# Tuning a nanobody against a Chitinophaga FHA domain protein

The target was an FHA domain-containing protein from Chitinophaga, and the sequence used may cover just one domain of it.

Target sequence: MEKIATPIGIRLTNKVTNRYFELKFFNAAHFGREKMGKSIFNDNSISRNHCMIKLIKDDYWVVDVGSTYGTFVEVDGEDIACTSLVQLQNGGTLKLATIPFLVEYIY

The site lay across several strands and their adjoining loops, and the binder was a nanobody (VHH) of 116 residues.

Starting binder: QVQLQESGGGLVQAGGSLRLSCVASGRISNISFTVWFRQAPGKERKFVAAIDDEFIVYAESVKGRFTISRDNAKNTVHLQMNSLKPEDTAVYYCHSADDDSGDEYWGKGTQVTVSS

Here is the predicted structure of the unmutated complex.
């Protein structure tokens, strides 16, 4: 039986450039070209205030906060638009516009 | 079981104001954040504003016109909507989740109609 710890942060790796950003936070953080992780979000298709990631119980959830081109999570080979809170998966893919990021939980 | 209920919608002329409320009822657990969404007919649901203990966030299209606030004594979140425009016409939903259990809650929505 696998024990699930509560994460203390998230690592996002741009799957095209392999650049990454780590942020430790306990509740919620904003992401976008002028928010957390801007060193890997410097593409013009990514909005200045693009999405919010929130810790709920032991998992991170994402919601789009009015981005121009959308926020998506890949689940079972399908892109799910984050027009509501959508659960991120440790080891899963988050897309800001068309830019894919590997999601890793920090423990 | 927690239930969310929106109120305060209605018909208003452009430039007017409305104040929406989202009341949490039932067995209250650890709800620290609330999100407002809106959905116009035939359109995708869109983010409007969110509030939690550390952050307040607005969609760019409503920034400066809408204000979200929380009244913890009444387990209520408000959305004050000023300078309303016809493009703000939509059903407005509040959404939250329990921080401890992960259970999600949605309200049934309240209609806002802004006439030109």
């Amino acid at each position: 039986m696998e024990k699930i710890a509560t994460p203390i942060g998230i690592r996002l790796t741009n799957k095209v450039t392999n650049r990454y950003f780590e942020l430790k936070f306990f509740n919620a953080a904003h992401f976008g070209r002028e928010k957390m992780g801007k060193s890997i979000f410097n593409d013009n298709s990514i909005s200045r205030n693009h999405c919010m990631i929130k810790l709920i119980k032991d998992d991170y959830w994402v919601v789009d906060v009015g981005s121009t081109y959308g926020t998506f999570v890949e689940v079972d080979g399908e892109d799910i638009a984050c027009t509501s809170l959508v659960q991120l998966q440790n080891g899963g893919t988050l897309k800001l516009a068309t830019i894919p990021f590997l999601v890793e939980y920090i423990y | 079981q927690v239930q969310l209920q929106e109120s305060g919608g209605g018909l208003v002329q452009a430039g007017g104001s409305l104040r929406l409320s989202c009341v949490a009822s039932g067995r209250i657990s650890n709800i620290s954040f609330t999100v407002w969404f809106r959905q116009a007919p035939g359109k995708e649901r869109k983010f409007v504003a969110a509030i939690d203990d550390e952050f307040i966030v607005y969609a760019e299209s409503v920034k400066g016109r809408f204000t979200i606030s929380r009244d913890n004594a009444k387990n209520t979140v408000h959305l004050q909507m000023n300078s309303l425009k016809p493009e703000d016409t939509a059903v407005y939903y509040c959404h939250s989740a329990d921080d401890d259990s992960g259970d999600e809650y949605w309200g049934k929505g309240t209609q806002v109609t802004v006439s030109s």

All structures and binding effects here were inferred by computation, not observed in experiments. Numbering runs sequentially along each chain and follows no antibody scheme.

In the starting model, the binder's CDR1 met target Lys54, Ile56 and Leu85, while CDR2 lay against target Asn27, Ala28, His30 and Val65. CDR3 reached target Lys54, Ile56, Lys57 and Leu85, and framework aromatics covered target Val63, Val65, Thr83 and Ser84. Each variant was made from the running best, initially this design.

## CDR1 and CDR3 around target Lys54 and Ile56

The S32T and G102N substitutions were predicted to compromise affinity for the target. Binder Ser32 had hydrogen-bonded to target Lys54, while binder Gly102 had only grazed target Ile56 and Lys57. The variant could not be placed reliably, so its contacts were unknown and neither substitution could be blamed individually. The starting design stayed.

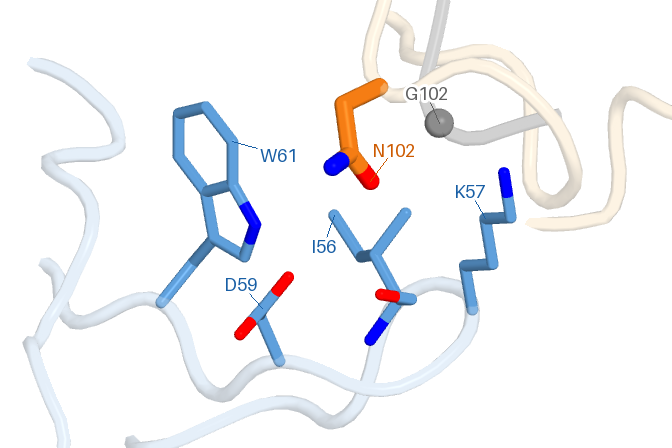
G102N beside target Ile56, Lys57, Asp59 and Trp61, with the old side chain in gray, the new one in orange and target residues in blue. Dashes in these pictures mark polar contacts in a single prediction; the discussion ignores those that don't recur across predictions.

Flag on S32N with G102L: a large predicted affinity loss. No dependable pose emerged, and the pair was dropped. Asparagine at binder position 32 may have misplaced the hydrogen bond to target Lys54. Leucine at 102 added bulk and removed glycine's backbone freedom, which CDR3 may have needed.

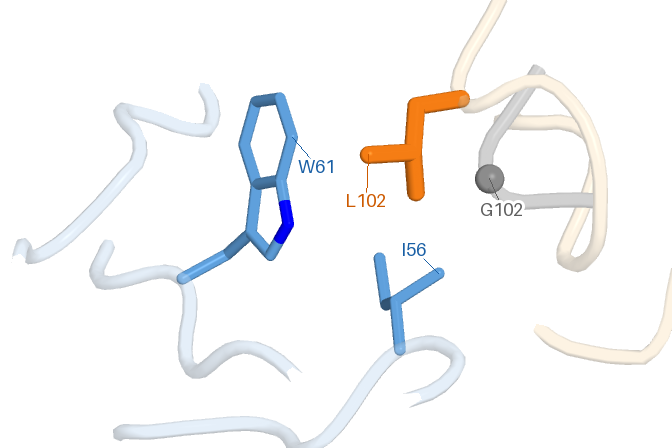
G102L next to target Ile56 and Trp61.

The F33Y variant was predicted to leave this binder less able to bind the target. Binder Phe33 had rested against target Lys54, Ile56 and Leu85, whereas the tyrosine version had no clear placement and was discarded. Tyrosine adds only a hydroxyl, so this largely nonpolar spot probably tolerated extra length or polarity poorly.

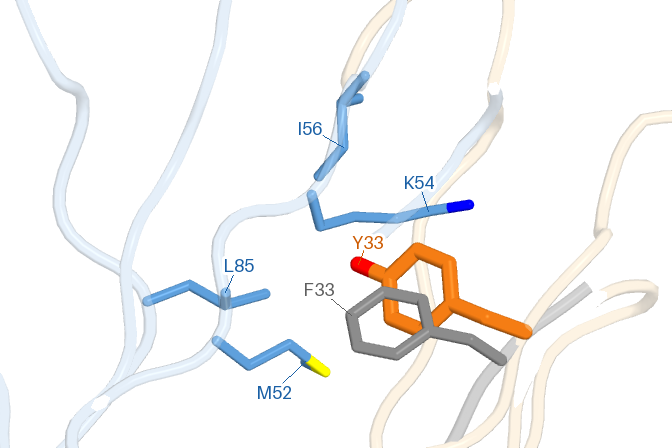
F33Y among target Met52, Lys54, Ile56 and Leu85.

## CDR2 and the CDR3 rim

Carrying D52S, D98E and G102E, the binder was expected to bind far worse than the running best. The original residues had made only glancing contacts: Asp52 with target Asn27, Ala28 and Lys54, Asp98 with target Ile56, and Gly102 with target Ile56 and Lys57. Removing a negative charge near target Lys54 or restricting the loop could have hurt, but there was no reliable pose to check. None was kept.

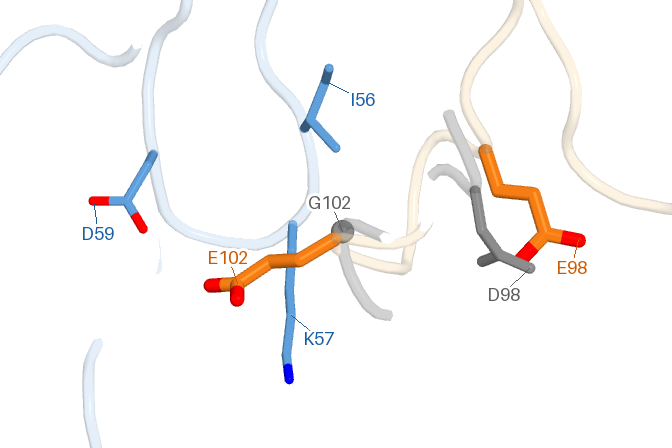
G102E and D98E near target Ile56, Lys57 and Asp59.

The A97Q and S101D substitutions compromised computed affinity and were set aside. Binder Ala97 had tucked its methyl group against target Ile56, and binder Ser101 had skimmed target Lys57. A long polar glutamine may have suited that hydrophobic contact badly, although the pose was uncertain and the aspartate could also have contributed.

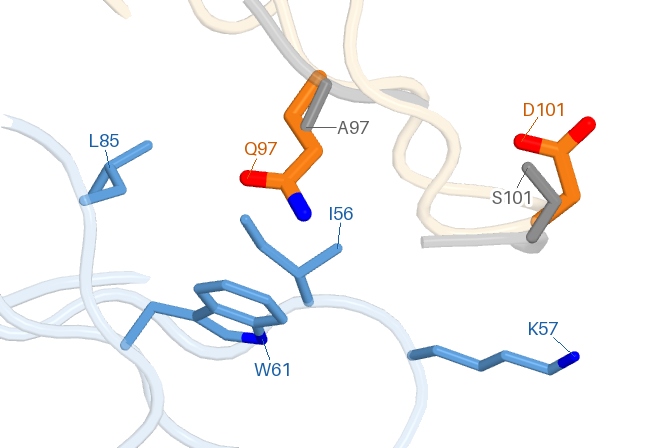
A97Q and S101D with target Ile56, Lys57, Trp61 and Leu85.

Flag on F55S with G102W: a large loss of modelled affinity. Binder Phe55 had covered target Ala28, and serine offers little nonpolar surface for that job. Tryptophan meanwhile put the largest side chain where the binder had had none. Either could explain why no convincing complex appeared, and the running best was unchanged.

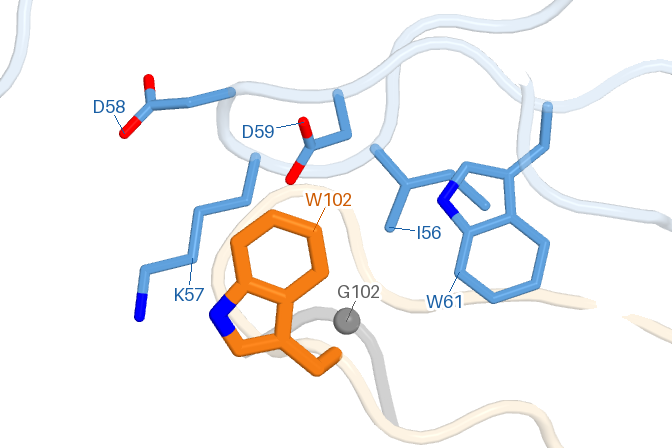
G102W alongside target Ile56, Lys57, Asp58, Asp59 and Trp61.

The variant with F55Q and D99Y was predicted to leave the binder much less able to bind. Binder Asp99 had formed a salt bridge with target Lys54 and a backbone-to-backbone hydrogen bond with target Lys57. Tyrosine cannot supply that charge, and glutamine at 55 offered a polar group to target Ala28. Both were plausible costs, but the rejected variant gave no trustworthy pose.

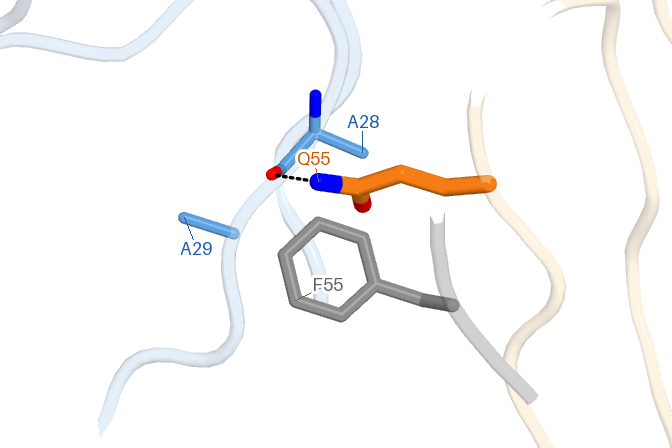
F55Q beside target Ala28 and Ala29.

Carrying E104G, the binder was expected to bind worse than the running best. Binder Glu104 had only brushed target Trp61, and the variant's placement was unresolved, so contacts did not explain the loss. Glycine may have loosened the base of CDR3. Glu104 stayed.

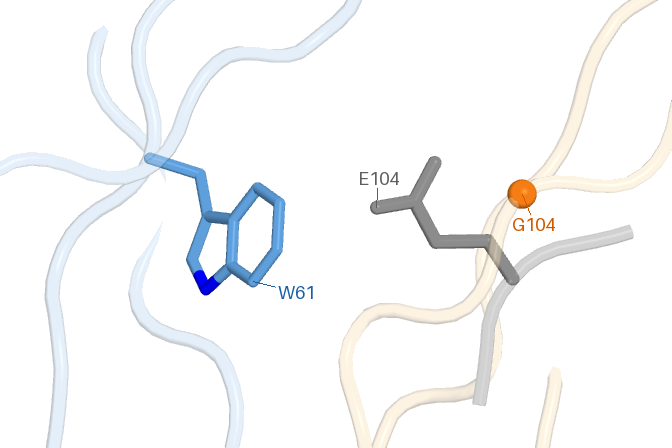
E104G next to target Trp61.

The S101Y substitution roughly spared predicted affinity. Like the serine, binder Tyr101 made only marginal contact with target Lys57, suggesting a position with room to spare. Elsewhere, binder Phe33 lost its packing with target Ile56, as did binder Val57 with target His30. With no clear gain, the starting design remained the running best.

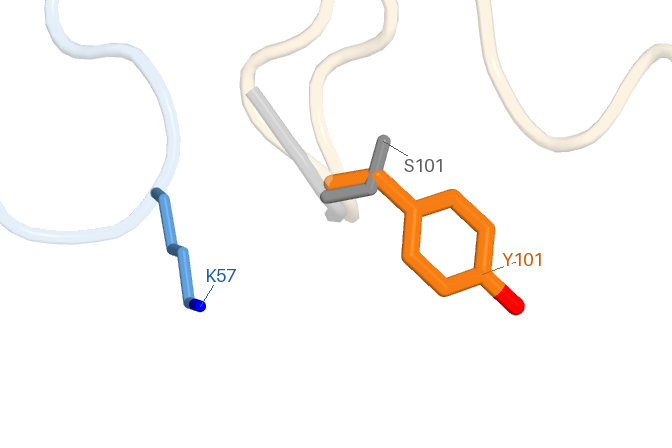
S101Y near target Lys57.

Flag on F33Y, D100Y and E104I together: a large predicted affinity loss. Binder Asp100 and Glu104 had sat at the fringe, by target Lys57 and Trp61 respectively, while Phe33 had been packed into the interface. The variant lacked a reliable pose and was dropped. F33Y had cost less on its own, so the CDR3 substitutions probably added to the damage.

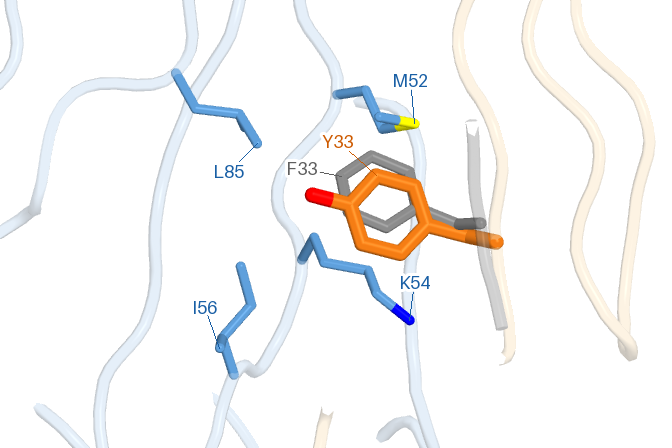
F33Y with target Met52, Lys54, Ile56 and Leu85.

## The strand face and its edges

The variant with F55L and S101T was predicted to leave the binder much better able to bind the target. Binder Leu55 kept the contact with target Ala28, and binder Thr101 remained at the margin of target Lys57. New packing appeared elsewhere: binder Glu44 with target Thr83, binder Phe47 with target Val63, and binder Ala50 with target Met52. The hydrogen bond from binder Ser32 to target Lys54 was lost.

A smaller but still hydrophobic residue at 55 may have let the neighbouring surface settle closer, though neither substitution was tested alone. Both were carried into the new running best.

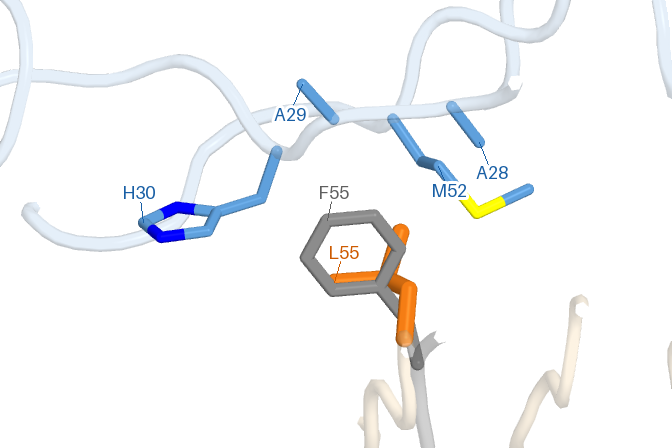
F55L with target Ala28, Ala29, His30 and Met52.

Carrying D100Y and G102N, the binder was expected to bind far worse than the running best. Binder Tyr100 stayed as peripheral to target Lys57 as the aspartate had been, while Asn102 packed against target Ile56 and Trp61, a closer engagement than glycine's. The contacts therefore did not explain the loss. Loop strain or removal of a charge near the lysine may have outweighed the added packing, and the pair was discarded.

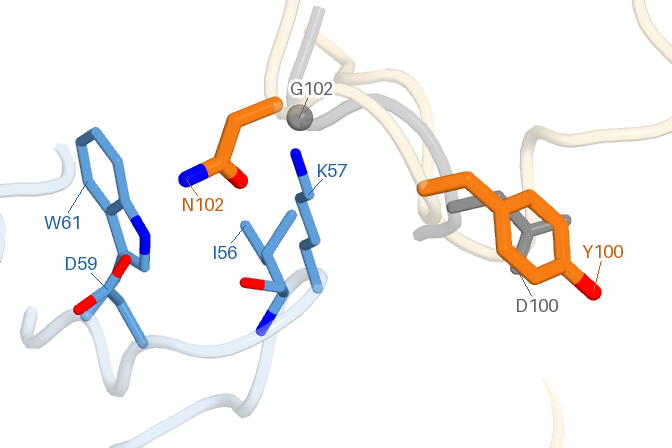
G102N and D100Y near target Ile56, Lys57, Asp59 and Trp61.

The F33L substitution greatly boosted predicted affinity. In the running best, binder Phe33 had contacted target Met52, Lys54 and Leu85; leucine kept Met52 and Lys54 but released Leu85. Binder Ser32 regained its hydrogen bond to target Lys54 and binder Glu60 gained one to target Asn49, while binder Glu44 stopped packing against target Thr83.

This substitution stood alone, so it earned the credit and was carried forward. Set beside the tyrosine result, it suggested that a compact nonpolar side chain here let polar groups elsewhere reach their partners.

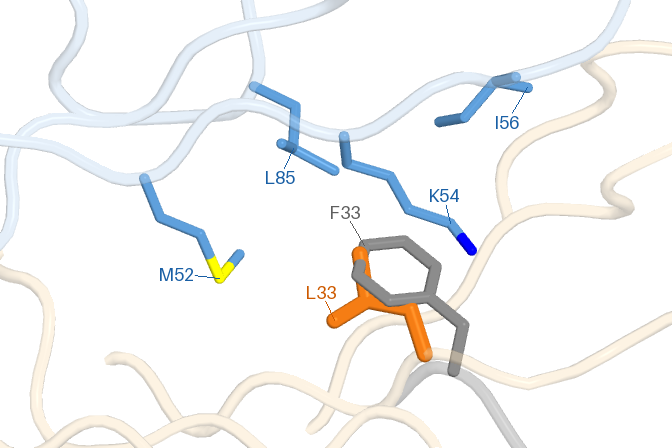
F33L among target Met52, Lys54, Ile56 and Leu85.

## Around target Asn27, Met52 and Lys54

Flag on L33Y with D99E: a large drop in computed affinity. Tyrosine put a bulky ring where binder Leu33 had fitted against target Met52 and Lys54. Glutamate kept the charge of binder Asp99, but its extra methylene may have disturbed the salt bridge to target Lys54. No firm pose was available to test either idea, and both substitutions were rejected.

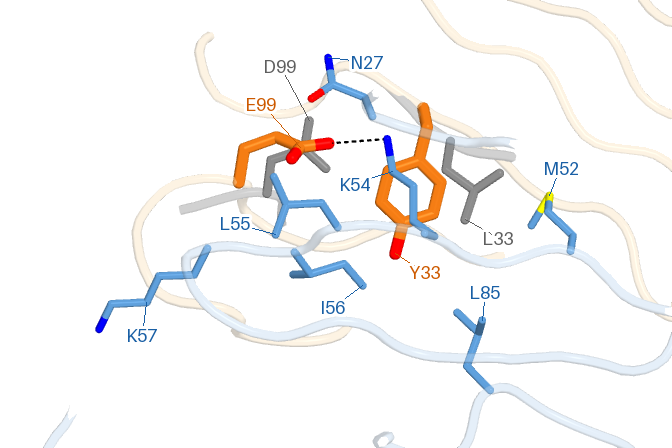
L33Y and D99E with nearby target residues, including Met52, Lys54, Ile56 and Lys57.

The variant with S32T, D53G and E104Q was predicted to leave the binder better able to bind. Binder Thr32 kept serine's hydrogen bond to target Lys54 and added one to target Asn27, which also gained a hydrogen bond with binder Asp52. Binder Gly53 made no consistent contact where aspartate had grazed Asn27. Binder Gln104 lay against target Trp61, as Glu104 by then had.

The richer hydrogen bonding around target Asn27 was a plausible source of the gain, but no single substitution could claim it. All three entered the running best.

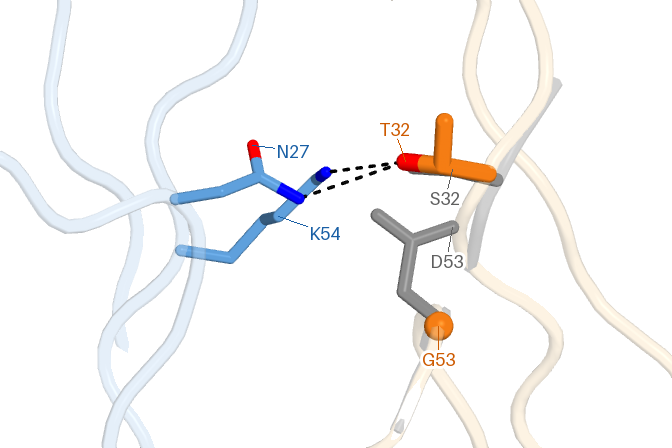
S32T and D53G beside target Asn27 and Lys54.

Carrying D52T, L55F and D99P, the binder was expected to bind far worse than the running best. Binder Asp52 and Asp99 had both formed salt bridges with target Lys54, and neither replacement was charged. Proline might also have distorted the backbone pairing with target Lys57, while phenylalanine added bulk where binder Leu55 had nestled against target Ala28, Ala29 and Met52. The variant had no dependable pose and was not kept.

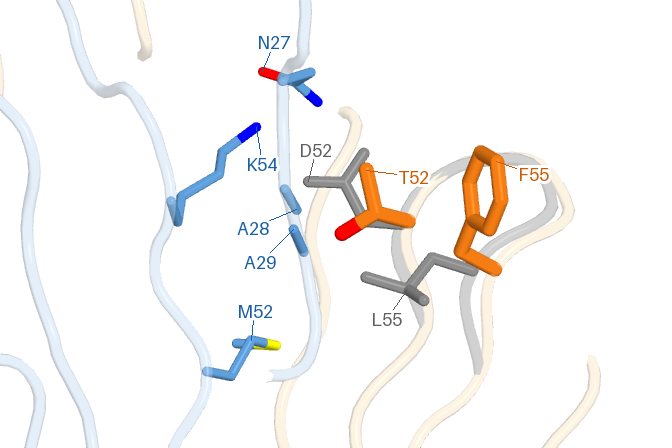
L55F and D52T laid onto the earlier design's pose, with target Asn27, Ala28, Ala29, Met52 and Lys54.

The T32E, V57I and A97L substitutions severely compromised modelled affinity. Binder Glu32 lost threonine's hydrogen bonds to target Asn27 and Lys54 and found no stable partner. Binder Ile57 kept target Val65 but traded His30 for Met52, and binder Leu97 reached target Leu85 as well as Ile56.

Elsewhere, binder Arg45 gained a hydrogen bond to the backbone of target Thr83, and binder Phe47 met target Asp64. However, binder Ala50, Asp52 and Leu55 lost their packing with target Met52, Ala28 and Ala29 respectively. The new contacts apparently could not repay the losses in CDR1 and CDR2, and the running best stood.

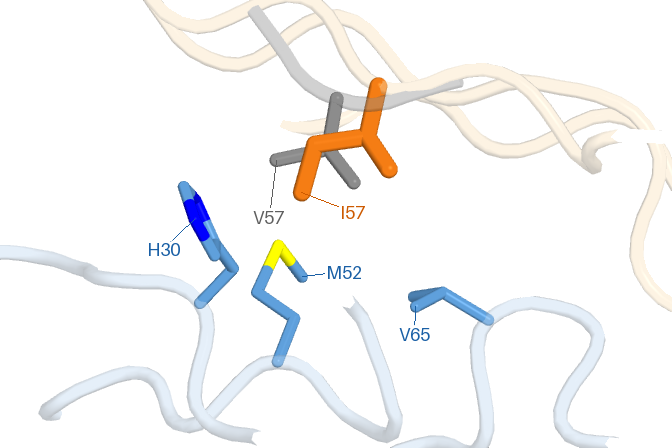
V57I with target His30, Met52 and Val65.

Flag on L33Q with L55I: a large predicted affinity loss. Binder Gln33 retained only target Lys54 and binder Ile55 only target Ala28, so both had let go of target Met52. Binder Asp52 also stopped packing against Lys54. Glutamine's polarity and isoleucine's branching close to the backbone may each have spoiled the fit, and neither was kept.

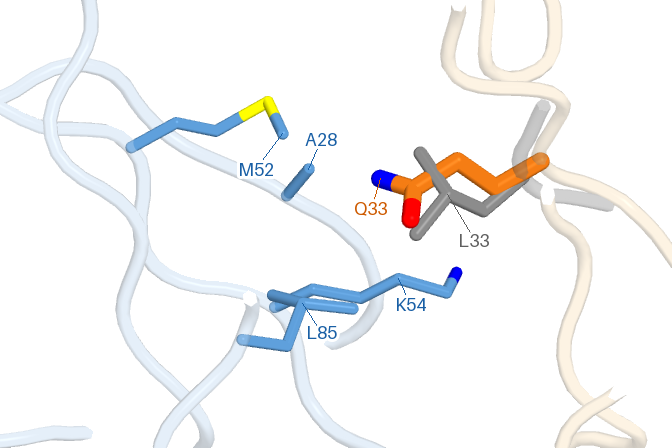
L33Q among target Ala28, Met52, Lys54 and Leu85.

## The interface as a whole

The best design overall carried S32T, F33L, D53G, F55L, S101T and E104Q, and was predicted to bind far better than the start, with a confidently modelled interface.

Final binder: QVQLQESGGGLVQAGGSLRLSCVASGRISNITLTVWFRQAPGKERKFVAAIDGELIVYAESVKGRFTISRDNAKNTVHLQMNSLKPEDTAVYYCHSADDDTGDQYWGKGTQVTVSS

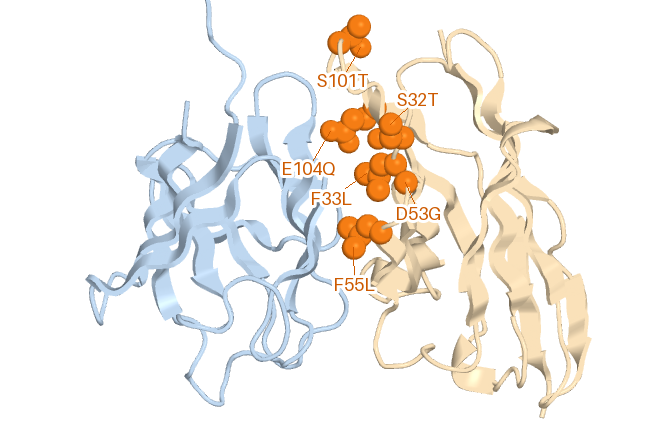
The final complex, with the target in pale blue, the binder in pale orange and side chains that differ from the start as orange spheres.

The predictions favored medium-sized hydrophobic side chains around target Met52, specifically leucines at binder positions 33 and 55, with the cleanest evidence at 33. Beside them, they favored short polar groups: binder Thr32 and Asp52 engaging target Asn27 and Lys54, and binder Asp99 pairing with Lys54 and the backbone of Lys57.

Binder Phe37, Phe47, Ala50, Glu60, His95 and Trp106 supported the interface but were never varied, so their preferences remained untested. Binder Val57, Ala97 and Gln104 supplied further packing, while position 101 appeared tolerant.

The predictions disfavored tyrosine at binder position 33 and glycine at 104. They also went against every variant that replaced binder Gly102, Asp52 or Asp99, enlarged Ala97, or made position 55 polar, although those substitutions always came with others. Overall, they favored compact nonpolar packing beside intact polar contacts to target Lys54 over bulkier side chains that merely touched more of the target.